Scientist: What surface of the target does this nanobody cover?

Colleague: A patch of strands and loops on a BrnT family toxin from Pseudomonadota, where tryptophans lie among acidic side chains and an arginine. All the structures and binding outcomes we discuss come from a model, not from measurement.

Scientist: The target sequence is MSDPDYEWDAAKAKQNLAKHGVPFETVTGFDWRTAIEAEDTRYDYGETRMQALGKIDGRYHVLVYAWRGDRIRVISLRKANRREIP

The starting nanobody is QVQLVESGGGLVQAGGSLRLSCAASGRTDSIINTAWFRQAPGKEREFVAAVKWNGLTLYADSVKGRFTISRDNAKNTVFLQMNSLKPEDTAVYYCAASERVRLTSSESKYPYWGQGTQVTVSS

In silico complex, binder last:
């Protein structure tokens, strides 16, 4: 298996599409090999919140997610702003 | 179809250094995590260190500050620099690799393994 399994709440996906114009389904193209990742360890609410800056179809996106075992729970997905692009 | 070959093991005095190499071949473009595990005689295999393709690392507490894992992506090779070696570091060191995104110390998450290289630290 070369890609992680993804899951999400359907209501969150609808909200994200309305707010950011990005369907959660596009996360399957996220390039983890070259992604820039950050772990937020300041909070322990029973899950670790993560951010990753990576490419989907050549364009940088910001993915906010949490681990569910080896699965990724998608919390938000948006195109990166110009200032976020390396 | 990933093959892993360890090298660089040997005999060294306590306080000395060794550098292990793990060369990957085959379908290496799918590998995200590479790790070192070790097994001393009569003991369970234990996690040593892991590195992601993007450079993130994870270390066992017993080796932090003494060992450094690094990656040369152009050569598909991962290194373990072992400094300040102790007799307790004596073990067979195994390279392992995974396609999974999550960096992990769990050996069950690594489907690909090398044959191991012996490290012996004498007092």
């Amino acid at each position: 298996m070369s890609d992680p399994d993804y899951e999400w709440d359907a209501a969150k996906a609808k909200q994200n599409l309305a707010k950011h114009g990005v369907p959660f389904e596009t996360v399957t193209g996220f390039d983890w090999r070259t992604a820039i990742e950050a772990e937020d360890t300041r909070y322990d609410y029973g899950e670790t919140r993560m951010q990753a800056l990576g490419k989907i179809d050549g364009r940088y996106h910001v993915l906010v997610y949490a681990w569910r075992g080896d699965r990724i729970r998608v919390i938000s997905l948006r195109k990166a702003n110009r200032r976020e692009i390396p | 179809q990933v093959q892993l070959v360890e090298s660089g093991g040997g005999l060294v005095q306590a306080g000395g250094s060794l550098r292990l190499s793990c060369a990957a071949s085959g379908r290496t473009d799918s590998i995200i995590n590479t790790a070192w595990f070790r097994q001393a005689p009569g003991k369970e295999r234990e996690f040593v260190a892991a590195v992601k393709w993007n450079g993130l690392t994870l270390y066992a507490d017993s080796v932090k500050g003494r060992f450094t894992i690094s990656r040369d992506n152009a050569k598909n090779t991962v290194f373990l620099q072992m400094n300040s070696l102790k007799p307790e570091d004596t073990a067979v060191y195994y390279c392992a690799a995974s396609e999974r995104v999550r960096l992990t110390s769990s050996e069950s998450k690594y489907p690909y393994w090398g044959q191991g290289t012996q490290v012996t630290v004498s007092s």

Numbering runs sequentially along each chain, with no antibody scheme. How do the two meet?

Colleague: The binder's CDR1 and CDR2 meet the target's R33, and CDR2 also reaches A35 and E37. CDR3 lies against the target's W32, W67 and D70. Each mutant is made from and compared with the template, meaning the best design so far.

Scientist: Is the binder's R102S mutant predicted to outperform the template at binding?

Colleague: No, it underperforms by a wide margin. R102, in CDR3, packs against the target's W67 and hydrogen-bonds to the backbone of G69. Serine is probably too short to do either, though the mutant has no reliable pose to inspect.

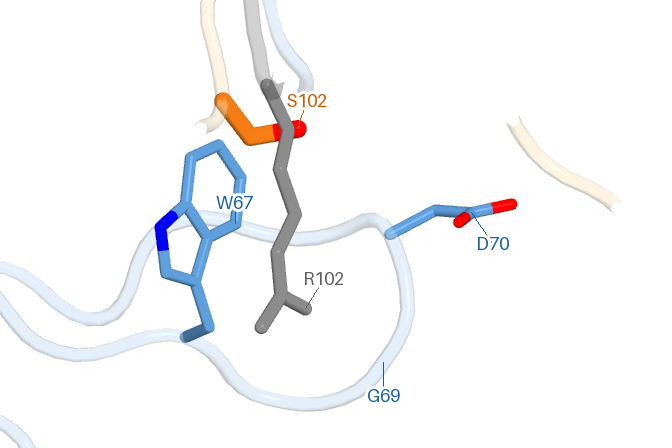
R102S beside the target's W67, G69 and D70, with the old side chain gray, the new one orange and target residues blue. In every panel, a dashed line is a polar contact in that particular model; the discussion ignores those that don't recur across predictions.

Scientist: Say we engineer I32V into the binder's CDR1. Gain, loss, or no real change?

Colleague: A predicted loss. I32 only grazes the target's W32 and R33, so its contacts hardly explain why removing one methyl group matters. The model cannot place this mutant with confidence.

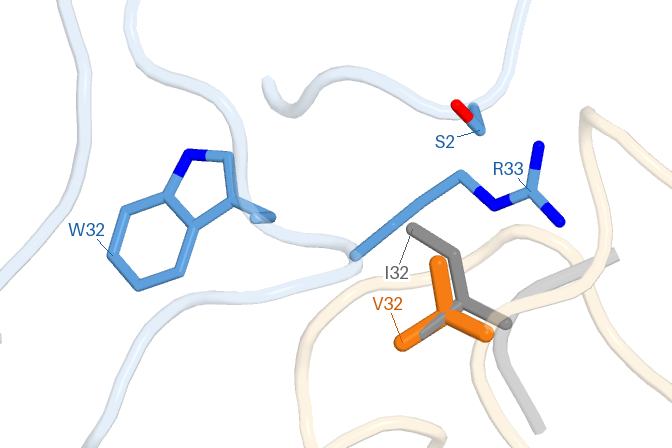
I32V with the target's S2, W32 and R33.

Scientist: Does R102Y give better predicted affinity than the template has?

Colleague: No, much poorer, and the pose is uncertain. Tyrosine could in principle stack on the target's W67, but it lacks arginine's charge and flexible reach toward the G69 backbone. Size alone apparently isn't enough.

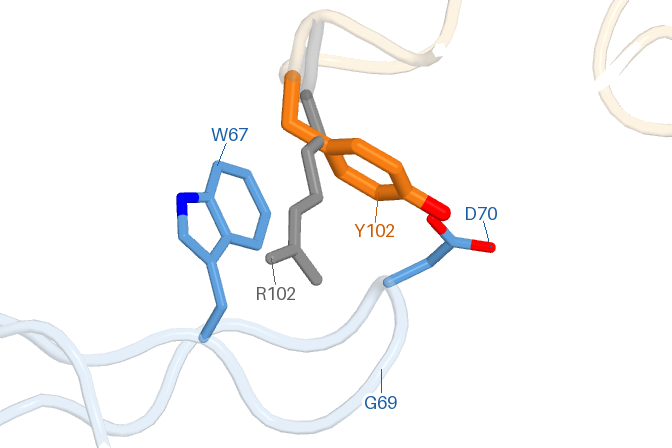
R102Y, laid onto the template's pose, with the target's W67, G69 and D70.

Scientist: Should the I32W mutant outperform the template?

Colleague: No, it is predicted to underperform badly, with no dependable pose. Both a smaller and a larger side chain fare worse than isoleucine. Since I32 touches the target so lightly, my guess is that its shape helps support CDR1.

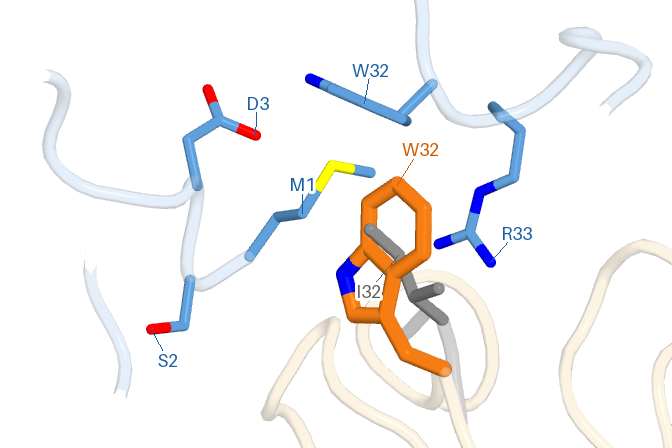
I32W with the target's M1, S2, D3, W32 and R33.

Scientist: Suppose we put L56F into CDR2. What happens to binding?

Colleague: A large computed loss. L56 rests against the target's E37, which also forms a salt bridge with the binder's K52 and a hydrogen bond with its N54. A rigid ring might crowd that polar arrangement, but there is no trustworthy pose to confirm it.

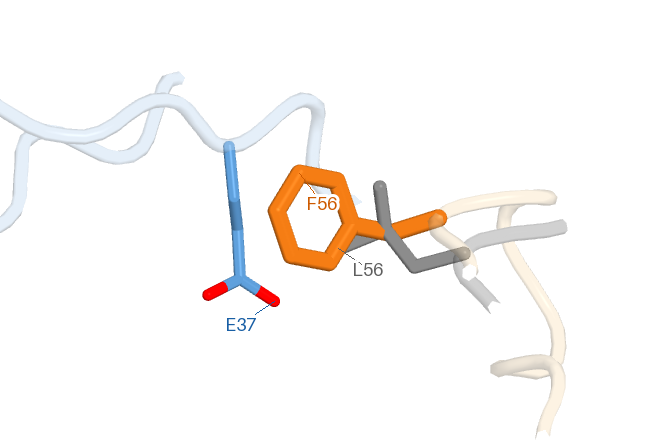
L56F with the target's E37.

Scientist: Does V101P improve on the template's affinity?

Colleague: No, predicted affinity is poorer. V101, in CDR3, nestles against the target's P4, W32 and W67, a largely nonpolar spot. The mutant's placement is unresolved, but proline restricts the backbone and curls its side chain back onto it, so it may fill that spot less well.

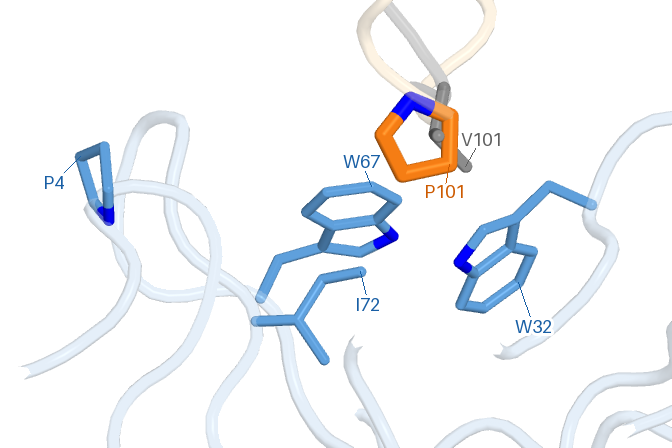
V101P with the target's P4, W32, W67 and I72.

Scientist: Does the R102G mutant beat the template?

Colleague: No, it falls far behind in the prediction and finds no convincing pose. Glycine leaves no side chain to lie on the target's W67 or reach G69, and it may loosen CDR3 as well.

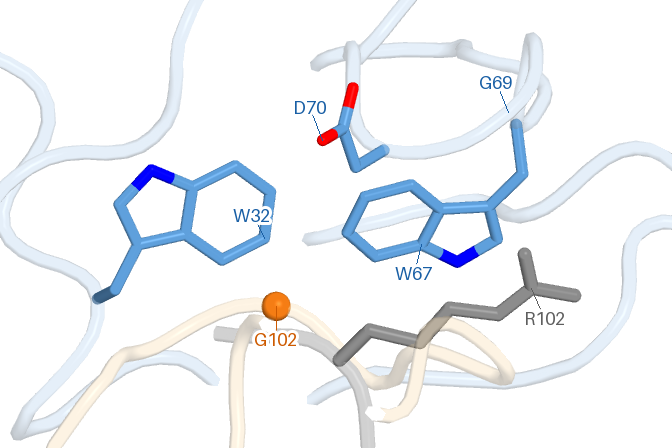
R102G with the target's W32, W67, G69 and D70.

Scientist: Say we introduce V101A. Gain, loss, or no real change?

Colleague: A large predicted loss, again without a clear pose. Alanine drops the methyl branches that valine presents to the target's P4 and the two tryptophans. I infer that this spot needs enough nonpolar bulk to fill it.

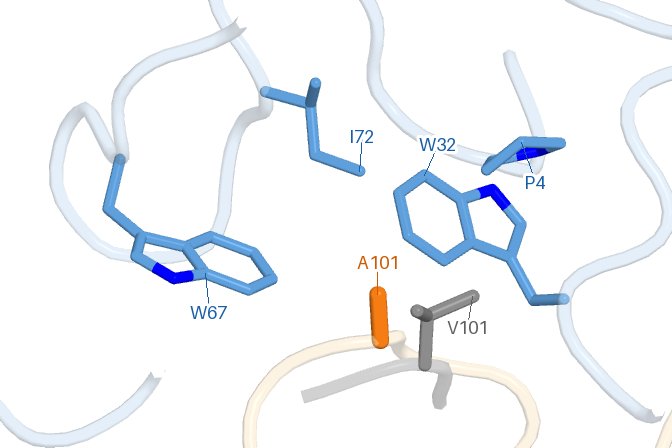
V101A with the target's P4, W32, W67 and I72.

Scientist: Does R100L give the binder better affinity?

Colleague: Yes, better predicted affinity. R100, in CDR3, packs against the target's D70 and forms a salt bridge with it. Leucine keeps the packing and gives up the bridge, while the binder's N54 gains a backbone-to-backbone hydrogen bond with the target's R33. The binder's K109 also pairs with D70, so the arginine's charge may be dispensable, and leucine may let the loops settle differently. R100L joins the template.

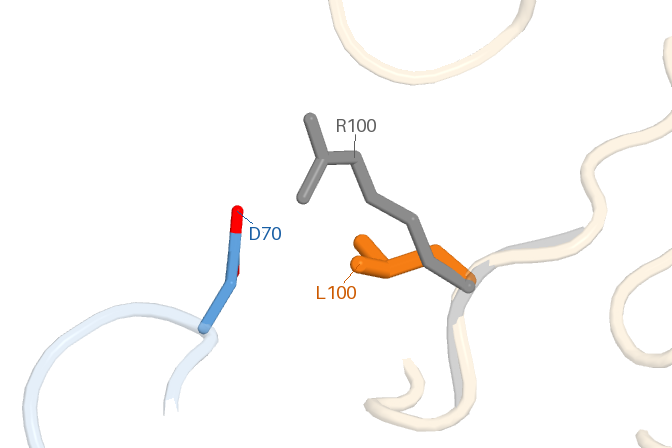
R100L with the target's D70.

Scientist: On that template, does R102L come out ahead?

Colleague: No, it is computed to bind far worse, and its position on the target is unclear. Leucine offers a nonpolar surface for the target's W67, but its side chain cannot hydrogen-bond to G69. Together with serine, tyrosine and glycine, that suggests the site needs arginine's combination of length, charge and hydrogen-bond donors.

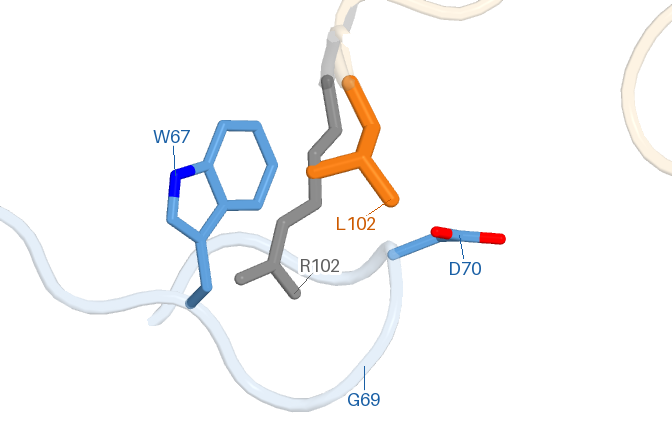
R102L, laid onto the template's pose, with the target's W67, G69 and D70.

Scientist: Suppose we build S30T into CDR1. Which way does binding move?

Colleague: No real change is predicted. Serine only brushes the target's R33, and threonine does the same. The added methyl group seems to find nothing to grip, so the template keeps S30.

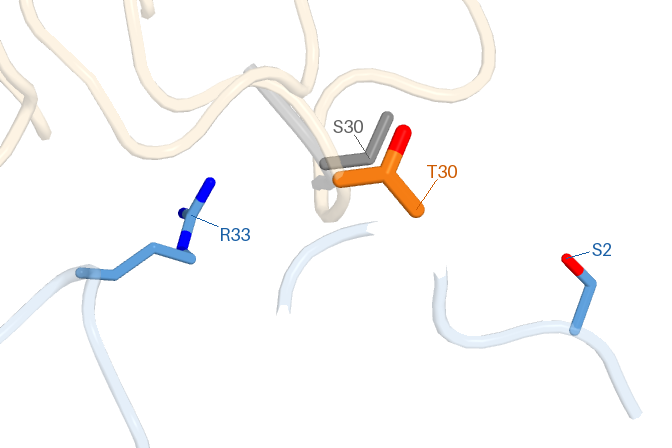
S30T with the target's S2 and R33.

Scientist: Does V101I give better affinity than the template has?

Colleague: Yes, much better in the model. Isoleucine keeps valine's packing on the target's W32 and W67, loses P4, and now reaches D5 and I72. It is branched like valine but one carbon longer, so it probably fills the space by the tryptophans more completely. That fits the poorer results for alanine and proline. The template now carries R100L and V101I.

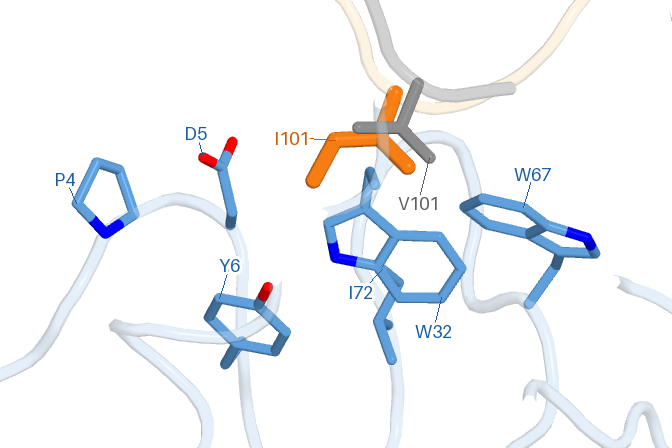
V101I with the target's P4, D5, Y6, W32, W67 and I72.

Scientist: Does the N54T mutant outperform that template?

Colleague: No, it is predicted to underperform heavily. N54, in CDR2, hydrogen-bonds to the target's E37 and to the backbones of R33 and A35. Threonine keeps the bond to E37 but loses the other two, packing against T34 and A35 instead. The binder's W53 picks up a hydrogen bond to the R33 backbone, while its L56 loses contact with E37. The new contacts apparently cannot replace the network built around asparagine.

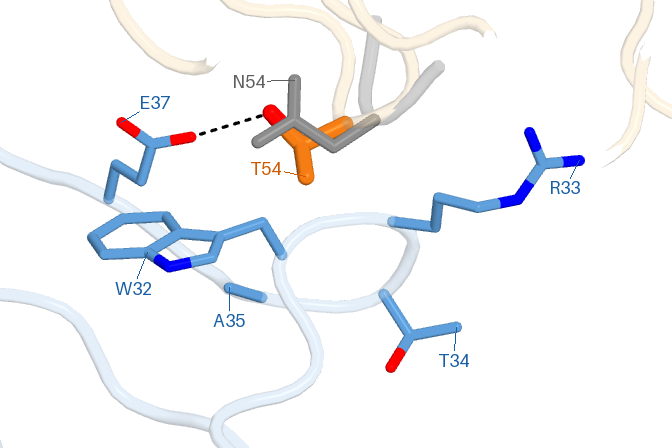
N54T with the target's W32, R33, T34, A35 and E37.

Scientist: Say we engineer in S30N. Gain, loss, or no real change?

Colleague: No real change in computed binding, so S30 stays. Asparagine, like serine and threonine, merely skims the target's R33. This position seems indifferent among these small polar side chains.

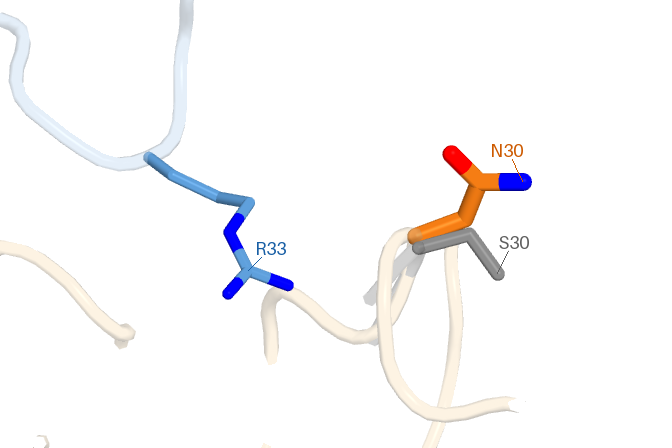
S30N with the target's R33.

Scientist: Does D29E raise the affinity?

Colleague: No, predicted affinity is about equal. D29, in CDR1, hydrogen-bonds to the target's R33 through its own backbone, and glutamate preserves that bond. A longer acid might look attractive near an arginine, but no salt bridge appears. The template keeps D29.

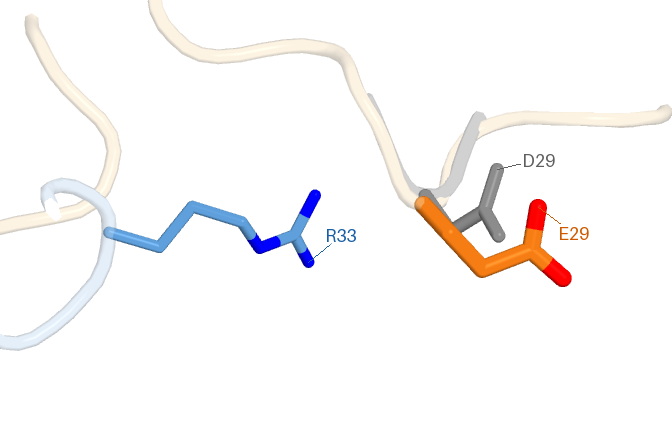
D29E with the target's R33.

Scientist: Is the I101N mutant expected to outperform the template?

Colleague: No, it underperforms by a long way and has no credible pose. Isoleucine lies against the target's D5, W32, W67 and I72. Asparagine is not much smaller, but its amide would have to shed water to enter mostly nonpolar surroundings, which probably costs too much.

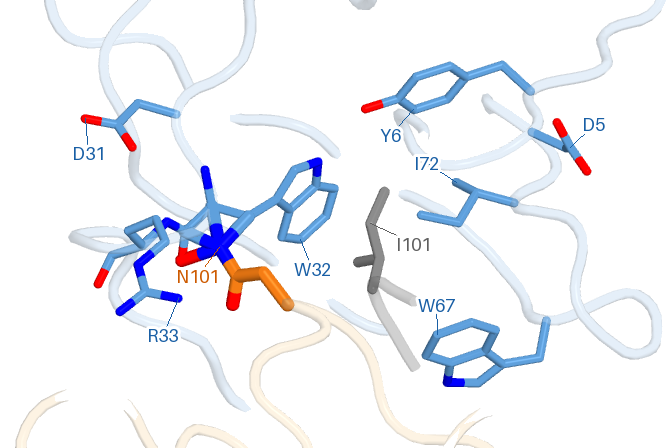
I101N with the target's D5, Y6, D31, W32, R33, W67 and I72.

Scientist: So which design is best overall?

Colleague: The one carrying R100L and V101I. It is predicted to bind far better than the starting nanobody, although confidence in its modelled interface is only moderate.

Its sequence is QVQLVESGGGLVQAGGSLRLSCAASGRTDSIINTAWFRQAPGKEREFVAAVKWNGLTLYADSVKGRFTISRDNAKNTVFLQMNSLKPEDTAVYYCAASELIRLTSSESKYPYWGQGTQVTVSS

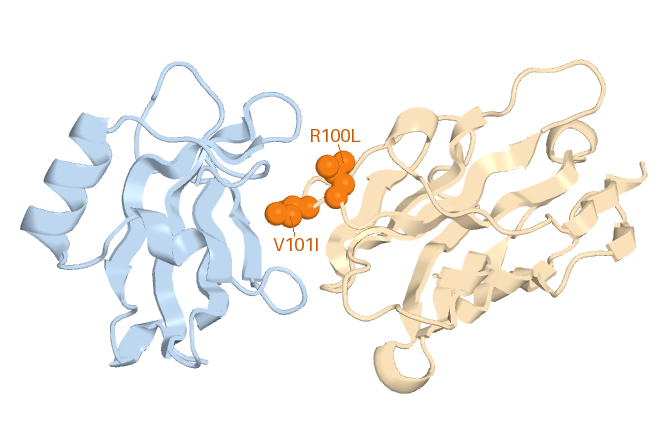
The whole final complex, with the target pale blue, the binder pale orange and the side chains changed from the start, L100 and I101, as orange spheres.

Scientist: What does this target want from a binder?

Colleague: In CDR3, the predictions favor isoleucine at 101, a branched nonpolar side chain long enough to reach the target's W32, W67 and I72. They favor arginine at 102, lying on W67 and bonding to the G69 backbone. At 100 they prefer leucine to arginine, with the binder's K109 supplying the salt bridge to the target's D70.

In CDR2, they favor asparagine at 54 for its hydrogen bonds and leucine at 56 beside the target's E37. The binder's K52 pairs with E37 and its W53 packs on R33, though neither is varied here. CDR1 holds the target's R33 through the backbones of T28, D29 and I31. It tolerates the conservative substitutions tried at 29 and 30, but prefers isoleucine at 32.

The predictions argue against replacing the binder's R102 or I32, putting a small, polar or proline residue at 101, or using threonine at 54 or phenylalanine at 56.